Engineer: The target is the ATP synthase epsilon chain from Planctomycetota: MVGLLRGKFQVVLLTPKAKLLEARVGSVVLPAHDGQMGILRNHCPTLAELGFGVMQVREIADRSDAFYIIEGGFVRISENHVTVLAYAVTTFEGKTAKEADLMVSHAQSVVAGQEYIRSQQESISRKKAEYIIQMAELAAVQSPEMTDQ

The starting antibody Fv, with heavy (H:) and light (L:) chains each numbered sequentially, is: VH: EVQLVESGGGLVQPGGSLRLSCAASGFTFDDYDMNWVRQAPGKGLEWVGEIRRFLNKVTTHYAESVKGRFTISRDDSKNSLYLQMNSLKTEDTAVYYCARLYKIFSGFGSYPDEEAPWGQGTTVTVSS VL: DIVMTQTPLSLSVTPGQPASISCKSSQSLLLVGIGTYLNWVLQKPGQSPQRLIYEVSKRFSGVPDRFSGSGSGTDFTLKISRVEAEDVGVYYCMQSLGNSTFGQGTKLEIK

Predicted structure:
């Protein structure tokens, strides 16, 4: 018997300033307040608060996987539509290669304590720097294999 | 002590070629992006190009005025930065500096960046 | 390329008095959530350039605290609270978000 068909659903990622993603996708992982939340097609109706962490969007039609650092917000799931309302988002999307490199290099310096220790003004928090590095690692790897439903 | 010492400048005719060198010492050279900046007589500073290291890849970028004519390379085993200049024009006449131009954020090496000067410069004159 | 525009291009200041230099970029130098990639460089007479300020307002080691930078987005200012004789030279703003570009320079002289 053939395995489960690959099911897609609509995802929208919004901030106060912009719509950052609107696409049909195979899966989403979100940083809920109590851990990671995985979303596949036919997820039950849900309204949940988001924490701080990396949103992973996989099996996007006609493009590579996408990754976003979410800094709080809410998710609403209903009828195969997922709306993510984030207070703030950090992403490599729309960045030049140098800009992405600057983001990662700056984060590595903060984690190593070099920038953090030598300045009274922190450019980014250590927590955010760790997520930037995680996001870069995820983006550098080919799309993780998805388990068919 | 952190030092950057440029060499290889001189007089050359239009259409000629010249290779500049920059010897680095006092820091972990492989950890840092490097830049060439030039200054024409009586003029301001002009960025020429950079060589960047990111995730074990080396990339180069150039000012439009030199693209296709100049090539930046590095030899990390010799702590040296190079600028190969071809098809030289009279407007390339300048003092050429190698530099760690701006704050380089690195998680690998020491933190000598706050003490790193620009080099002293080497003069290139392109004249008939 | 990002165009950097400085004003004024020349300043003549009495020792002990403040000085202020404006720098404007043709596009935002902000990486949201990371930092702003605006720098200041000083070239003293007969010397090689030296780094002065990074990330708008952060001084490199050895730079006196009378130098302060401020600004955001596209508009930036370098201030010297009390100009000293050793401050003479040409000040450049420079962006490092894209391919680096310099302003035209501001020559500071003592009256």
């Amino acid at each position: 018997m053939v395995g489960l068909l690959r099911g897609k659903f609509q995802v929208v990622l919004l901030t106060p300033k912009a719509k950052l993603l609107e696409a049909r996708v195979g899966s989403v992982v979100l940083p809920a307040h109590d851990g990671q939340m995985g979303i596949l097609r036919n997820h039950c109706p849900t309204l949940a608060e988001l924490g701080f962490g990396v949103m992973q969007v996989r099996e996007i039609a006609d493009r590579s996987d996408a990754f976003y650092i979410i800094e709080g917000g809410f998710v609403r799931i209903s009828e195969n539509h997922v709306t993510v309302l984030a207070y703030a988002v950090t992403t490599f999307e729309g960045k030049t290669a140098k800009e992405a490199d600057l983001m990662v290099s700056h984060a590595q310096s903060v984690v190593a304590g070099q920038e953090y220790i030598r300045s009274q003004q922190e450019s980014i928090s250590r927590k955010k720097a760790e997520y930037i590095i995680q996001m870069a690692e995820l983006a550098a790897v080919q799309s993780p294999e998805m388990t068919d439903q | 002590e952190v030092q950057l010492v440029e060499s290889g400048g001189g007089l050359v005719q239009p259409g000629g070629s010249l290779r500049l060198s920059c010897a680095a010492s006092g820091f972990t050279f492989d950890d840092y992006d490097m830049n060439w900046v030039r200054q024409a007589p009586g003029k301001g500073l002009e960025w020429v190009g950079e060589i960047r290291r990111f995730l074990n890849k080396v990339t180069t970028h150039y000012a439009e005025s030199v693209k296709g004519r100049f090539t930046i390379s590095r030899d990390d085993s010799k702590n040296s930065l190079y600028l190969q200049m071809n098809s030289l024009k009279t407007e390339d006449t300048a003092v050429y500096y190698c530099a760690r131009l701006y704050k380089i954020f690195s998680g690998f090496g020491s933190y000598p960046d706050e003490e790193a000067p620009w080099g002293q410069g080497t003069t290139v004159t392109v004249s008939s | 390329d990002i165009v950097m525009t400085q004003t004024p291009l020349s300043l003549s200041v009495t020792p002990g008095q403040p000085a202020s230099i404006s720098c404007k970029s043709s596009q935002s130098l902000l990486l949201v959530g990371i930092g702003t990639y605006l720098n200041w460089v000083l070239q003293k007479p007969g010397q090689s350039p030296q780094r002065l300020i990074y990330e708008v307002s952060k001084r490199f080691s050895g730079v006196p605290d009378r130098f302060s930078g401020s600004g955001s987005g596209t508009d930036f200012t370098l201030k010297i609270s009390r100009v000293e004789a050793e401050d003479v030279g040409v000040y450049y703003c420079m962006q490092s978000l894209g391919n680096s570009t310099f302003g035209q320079g501001t020559k500071l002289e003592i009256k």

Analyst: Every structure and outcome here is a computed prediction, not a measurement from an assay.

Engineer: If L:glycine 33 to threonine is the only difference from the start, does binding stay the same?

Analyst: No, it is predicted to fall sharply. The backbone of L:Gly33 hydrogen-bonds to target Lys128, and the variant has no reliable pose. A branched side chain may not suit this part of CDR-L1. The start remains the parent, the design that the next round builds on.

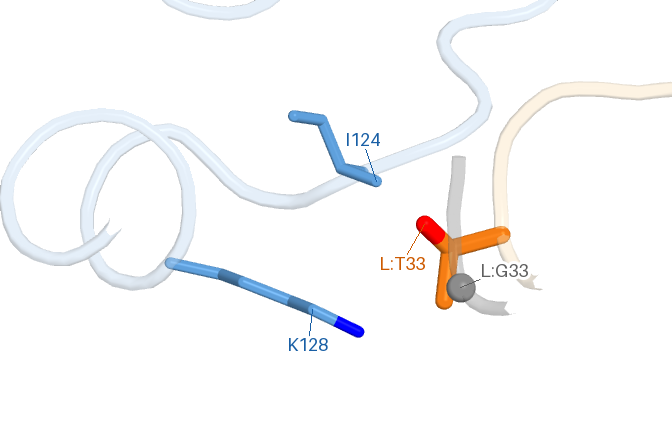
L:glycine 33 to threonine near target Ile124 and Lys128, with the old residue gray, the new side chain orange and target residues blue. The close-ups each come from a single predicted structure, whose polar contacts are dashed; a bond that most other predictions lack is treated as absent in the text.

Engineer: What's the binding verdict on H:aspartate 33 to tryptophan?

Analyst: Favorable: much stronger predicted binding. The aspartate in CDR-H1 sits near another negative charge, target Asp101. Tryptophan instead lies against target Asp101, Leu102 and Ser105, so replacing repulsion with a broad packing surface probably explains the gain. The pose also shifts, and H:Lys67 gains a salt bridge to target Asp148. This becomes the parent.

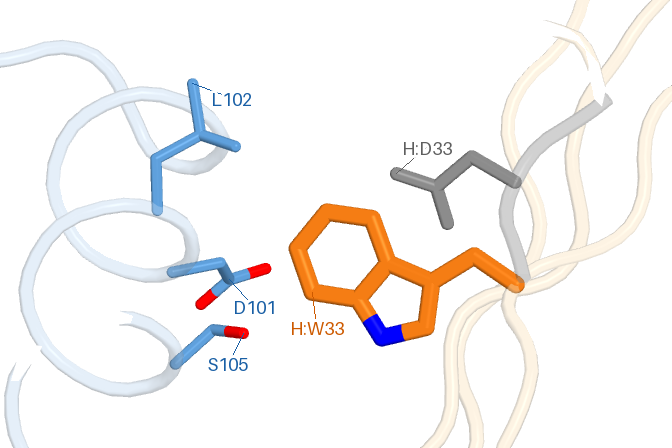
H:aspartate 33 to tryptophan, with target Asp101, Leu102 and Ser105.

Engineer: Is a variant with H:proline 112 to phenylalanine, L:tyrosine 37 to isoleucine and L:glycine 98 to tyrosine worse at binding than the parent?

Analyst: Yes, it is predicted to be far worse. In the parent, L:Tyr37 rests on target Leu102, the L:Gly98 backbone bonds to target Lys98, and H:Pro112 has no lasting contact. The variant cannot be placed with confidence, and no single mutation can be blamed. The parent stays.

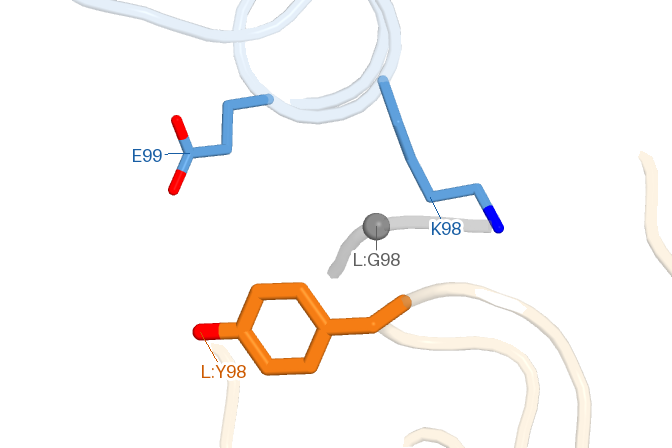
L:glycine 98 to tyrosine, with target Lys98 and Glu99.

Engineer: With H:serine 110 to leucine, L:isoleucine 34 to valine and L:tyrosine 37 to phenylalanine, does binding remain the same?

Analyst: No, it is predicted to increase. L:Val34 keeps the packing against target Met103 and His106 and adds a backbone hydrogen bond to target Arg118, while L:Gly33 gains one to target His106. L:Phe37 still meets target Leu102, and H:Leu110, like the serine, only grazes target Gln114. This round cannot divide the credit, and all three mutations carry forward.

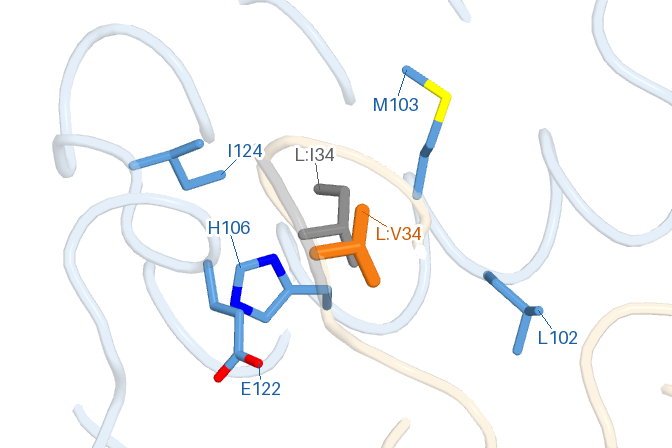
L:isoleucine 34 to valine, with target Leu102, Met103 and His106.

Engineer: What's the verdict on H:arginine 52 to lysine, H:lysine 103 to asparagine and L:lysine 58 to tyrosine?

Analyst: Unfavorable: weaker modelled binding. H:Lys52 keeps the salt bridge to target Asp101 but lacks arginine's packing against target Lys98. L:Tyr58 gives up a hydrogen bond to the backbone of target Ile117, though it also removes a positive charge near target Arg118. Neither residue at H:103 makes steady contact. The losses may outweigh that relief, and the parent is kept.

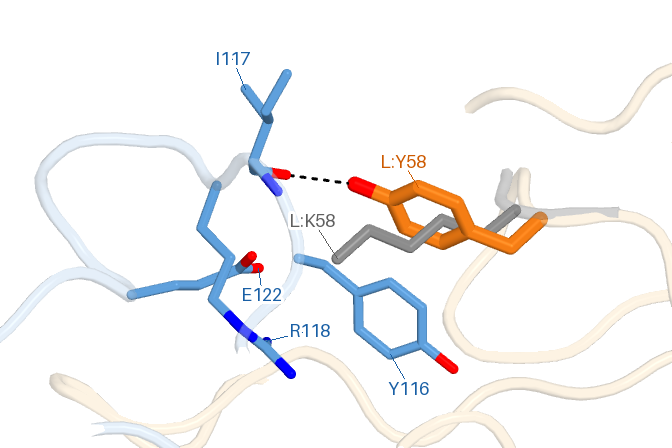
L:lysine 58 to tyrosine, with target Tyr116, Ile117 and Arg118.

Engineer: Is the L:valine 34 to isoleucine variant worse at binding than the parent?

Analyst: Yes, it is predicted to be worse. Isoleucine still contacts target Met103 and His106, but its backbone bond to target Arg118 goes, as do the L:Gly33 bond to target His106 and the L:Glu55 salt bridge to target Arg118. The extra carbon may nudge the loop. This reversal shows that valine itself helps in the parent, so it stays.

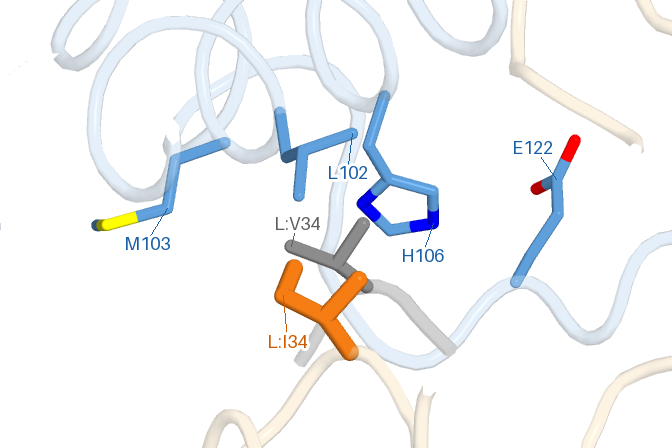
L:valine 34 to isoleucine, with target Met103, His106 and Glu122.

Engineer: If the mutations are H:lysine 57 to glutamine, H:leucine 110 to arginine and L:glycine 33 to serine, is binding unchanged?

Analyst: No, it is expected to drop steeply, and no credible pose emerges. In the parent, which stays, H:Lys57 leans on target Glu145, H:Leu110 brushes target Gln114, and the L:Gly33 backbone bonds to target His106 and Gln121. The earlier threonine result makes the lost glycine a suspect, but it is not isolated here.

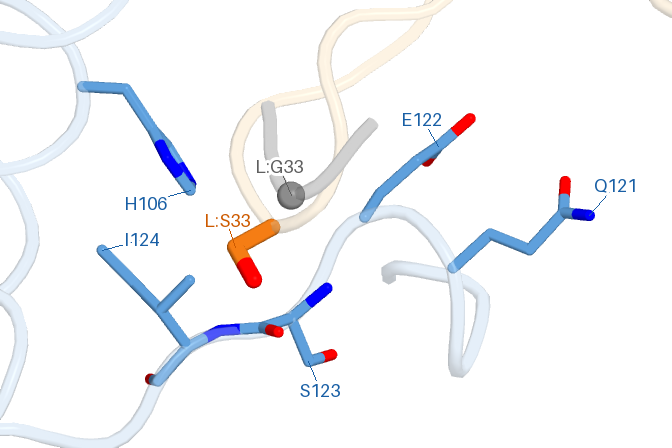
L:glycine 33 to serine, overlaid on the parent's pose, with target His106 and Gln121.

Engineer: What's the verdict on H:tryptophan 33 to histidine?

Analyst: Unfavorable: far weaker predicted binding. Tryptophan covers target Asp101 and Leu102, whereas the smaller ring scarcely reaches Asp101. Hydrogen bonds from H:Tyr102 to target Lys98 and from the H:Phe105 backbone to target Ser105 also disappear. Avoiding a negative charge seems insufficient without the large ring, and tryptophan stays.

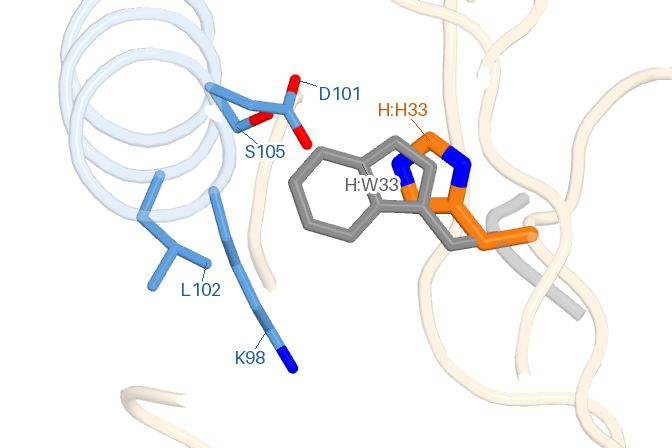
H:tryptophan 33 to histidine, with target Lys98, Asp101, Leu102 and Ser105.

Engineer: Does H:isoleucine 104 to glycine bind worse than the parent?

Analyst: No, it is predicted to be about equivalent. The isoleucine in CDR-H3 only skims target Leu102 and Ser105, so there is probably little to lose when glycine makes no contact. The H:Phe105 backbone bond to target Ser105 goes too, at no evident cost. The parent keeps isoleucine.

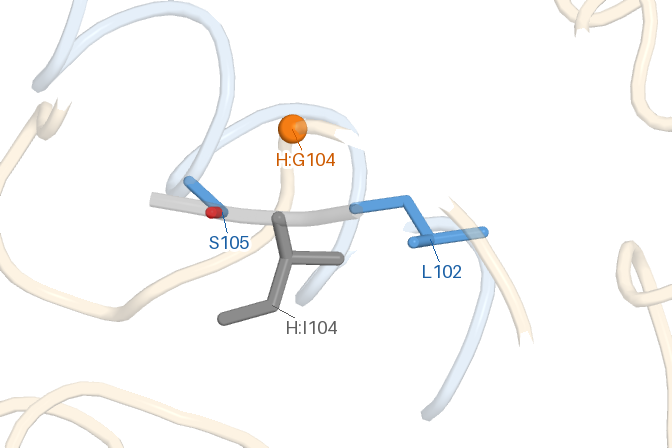
H:isoleucine 104 to glycine, with target Leu102 and Ser105.

Engineer: If L:leucine 31 to arginine is the only difference, does binding hold level?

Analyst: No, computed binding decreases greatly. The leucine in CDR-L1 nestles against target Lys95, Glu99 and Met103, while arginine yields no dependable pose. Despite the nearby glutamate, this patch seems to prefer nonpolar packing to a long, charged side chain. Leucine stays.

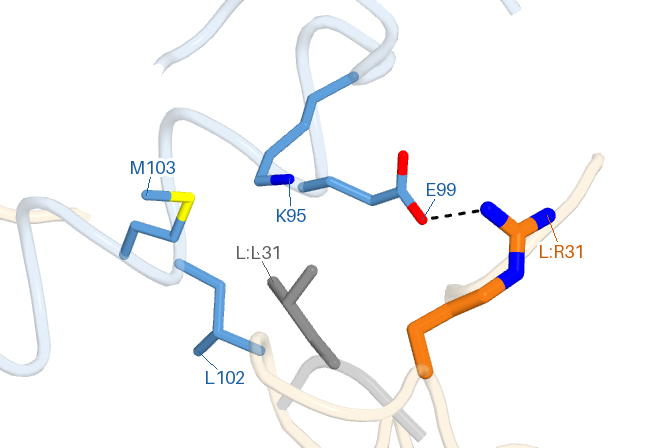
L:leucine 31 to arginine, with target Lys95, Glu99 and Met103.

Engineer: What's the binding verdict on L:serine 96 to tyrosine?

Analyst: Favorable: stronger predicted binding. This CDR-L3 residue keeps its backbone hydrogen bond to target Lys98, and the ring now reaches target Leu102. Covering more of that nonpolar side chain plausibly helps. Elsewhere, H:Phe105 and H:Leu110 gain contacts with target Tyr116, although the L:Gly33 bond to target His106 and the L:Glu55 salt bridge to target Arg118 are lost. This is the new parent.

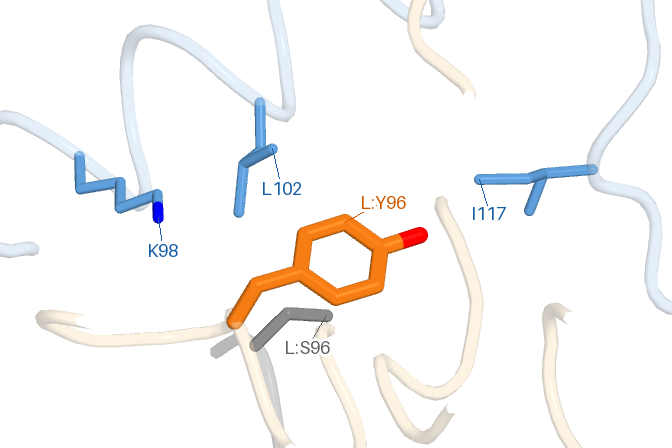
L:serine 96 to tyrosine, with target Lys98, Leu102 and Ile117.

Engineer: Is binding worse with H:glutamate 50 to valine, H:serine 106 to threonine and L:tyrosine 96 to tryptophan?

Analyst: Yes, it is modelled as far worse. H:Val50 cannot form the glutamate's salt bridge to target Lys98. The pose shifts, and H:Arg52 and H:Tyr102 also lose hold of that lysine. L:Trp96 keeps the tyrosine's contacts and H:106 stays off the target, so the missing salt bridge is the likeliest cause, though unproven. The parent stands.

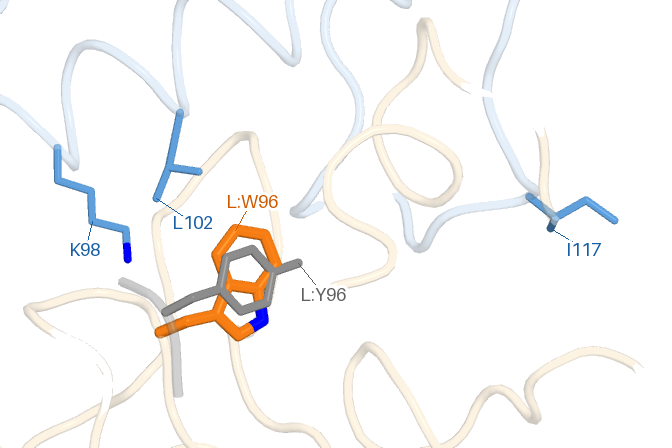
L:tyrosine 96 to tryptophan, with target Lys98, Leu102 and Ile117.

Engineer: With only L:valine 34 to tryptophan, does binding remain the same?

Analyst: No, a large decrease is predicted. Tryptophan retains target Met103 and His106 and also reaches target Leu102, Ser119 and Gln121. However, the pose moves, and H:Trp33 loses its packing against target Asp101 and Leu102 despite gaining other contacts. Bulk here apparently spoils the fit elsewhere, so valine stays.

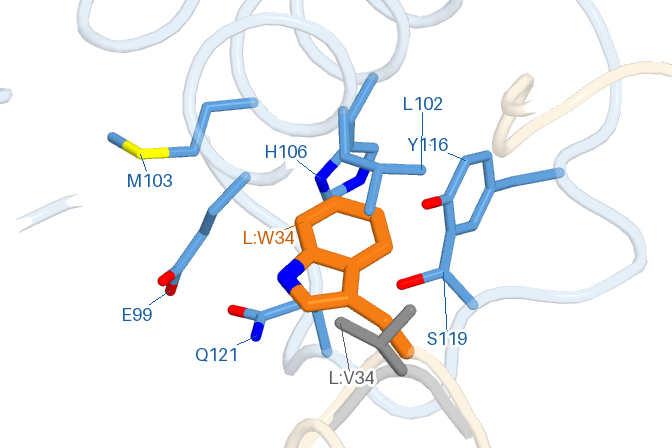
L:valine 34 to tryptophan, with the parent overlaid on the new pose, near target Met103, His106, Ser119 and Gln121.

Engineer: What's the verdict on H:arginine 52 to threonine, H:leucine 110 to glutamate and L:serine 100 to threonine?

Analyst: Unfavorable: weaker computed binding. The short H:Thr52 loses both the salt bridge to target Asp101 and the packing against target Lys98. H:Glu110 loses the leucine's contact with target Tyr116 and its backbone bond to target Gln114. L:100 merely grazes target Lys98 either way. Either heavy-chain mutation could be responsible, and the parent is unchanged.

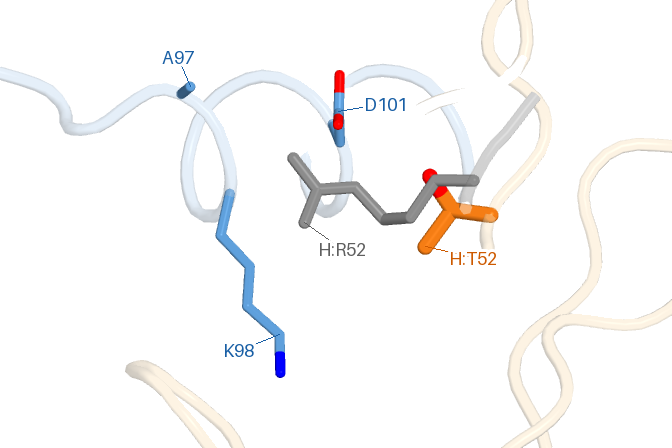
H:arginine 52 to threonine, with target Ala97, Lys98 and Asp101.

Engineer: Is L:valine 34 to glutamate worse for binding than the parent?

Analyst: Yes, it is predicted to be worse. Glutamate still lies against target Met103 and His106, adding a hydrogen bond to that histidine and a backbone bond to target Arg118. These local contacts don't explain the decline. It may come from H:Phe105 losing its packing against target Gln108 and Ala112. Valine is retained.

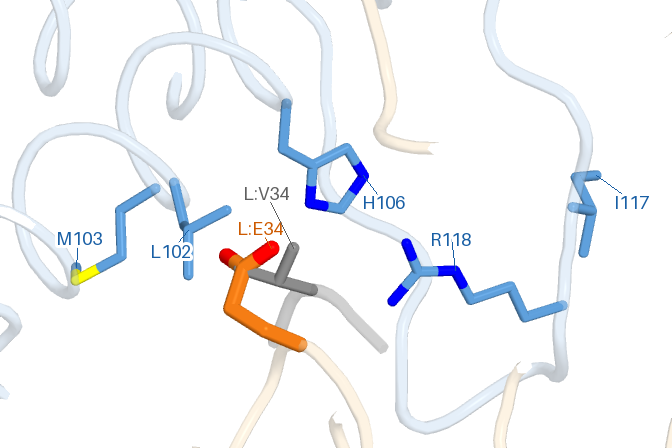
L:valine 34 to glutamate, with target Met103, His106 and Arg118.

Engineer: Does binding stay the same with H:phenylalanine 105 to leucine, H:serine 106 to lysine and L:asparagine 99 to tyrosine?

Analyst: No, it is predicted to weaken greatly. H:Phe105 spreads across target Gln108, Ser109, Ala112 and Gln114, and its backbone bonds to target Ser105 and Tyr116. Leucine keeps none of this, and the pose shifts. The other two positions lack steady contact before and after, which points to the lost ring without proving it. The parent stays.

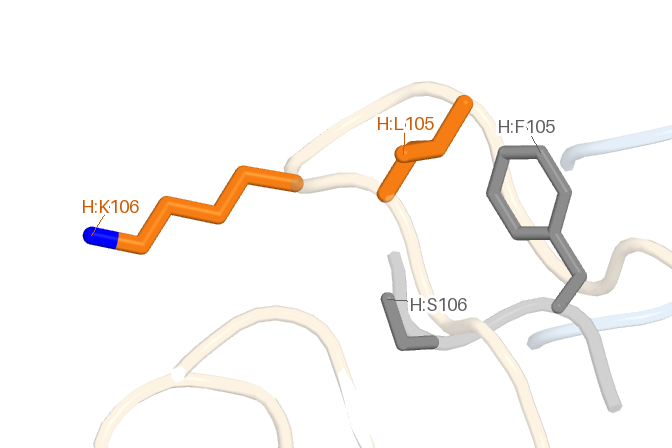
H:phenylalanine 105 to leucine and H:serine 106 to lysine, with the parent overlaid on the new pose and no target residue near enough to draw.

Engineer: Is a variant with H:isoleucine 104 to tyrosine, H:phenylalanine 105 to tyrosine and L:valine 34 to tryptophan worse at binding?

Analyst: Yes, it is predicted to be far worse, with no trustworthy pose. In the parent, H:Ile104 now rests on target Ser105, H:Phe105 on the patch around target Ser109, and L:Val34 on target Met103 and His106. All three replacements are larger, so crowding is plausible. L:Trp34 is very damaging alone, leaving the tyrosines' role unclear. None carries forward.

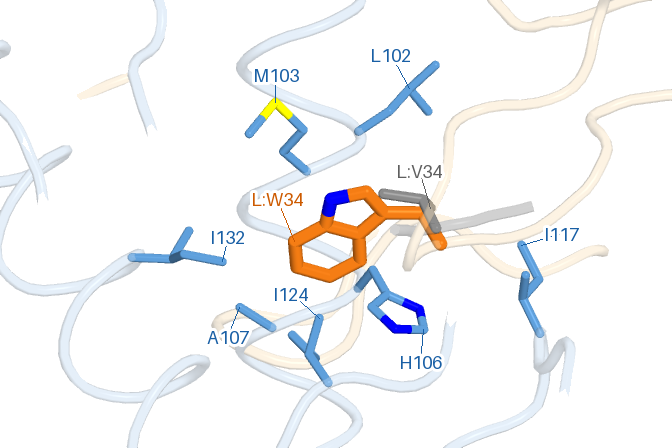
L:valine 34 to tryptophan, overlaid on the parent's pose, with target Leu102, Met103 and His106.

Engineer: Which design is best overall?

Analyst: The parent carrying H:Trp33, H:Leu110, L:Val34, L:Phe37 and L:Tyr96, predicted to bind far better than the start. Its sequence is: VH: EVQLVESGGGLVQPGGSLRLSCAASGFTFDDYWMNWVRQAPGKGLEWVGEIRRFLNKVTTHYAESVKGRFTISRDDSKNSLYLQMNSLKTEDTAVYYCARLYKIFSGFGLYPDEEAPWGQGTTVTVSS VL: DIVMTQTPLSLSVTPGQPASISCKSSQSLLLVGVGTFLNWVLQKPGQSPQRLIYEVSKRFSGVPDRFSGSGSGTDFTLKISRVEAEDVGVYYCMQYLGNSTFGQGTKLEIK

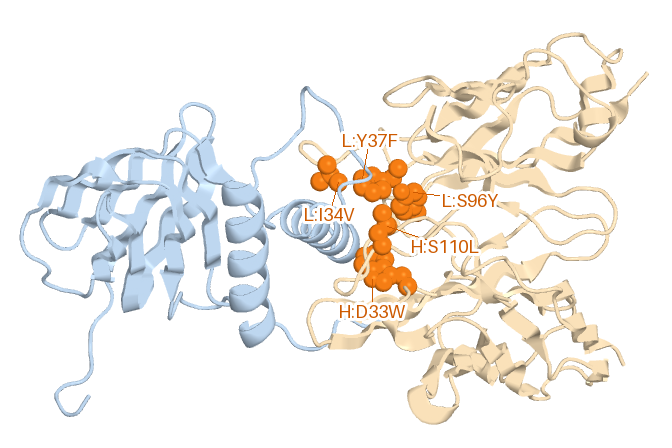
The whole final complex, with the target pale blue, the binder pale orange and side chains that differ from the start as orange spheres.

Engineer: What does this target want from a binder?

Analyst: The predictions favor matched charges beside nonpolar packing along the target's helix. H:Glu50 pairs with target Lys98, which also takes hydrogen bonds from H:Tyr102 and the CDR-L3 backbone, while H:Arg52 pairs with target Asp101. Aromatic rings gather around target Leu102, with H:Trp33 and L:Tyr96 each supported by single mutations. Near target Met103, the preference is for leucine at L:31, glycine at L:33 and compact valine at L:34. Further along, H:Phe105 covers the stretch from target Gln108 to Gln114. The evidence for H:50, H:52 and H:105 is less certain because it comes from combined mutations.

The predictions disfavor an acid or a smaller ring at H:33, arginine at L:31, replacing L:Gly33, and larger or acidic residues at L:34. Extra contacts at one position appear worthwhile only if the main packing and salt bridges survive.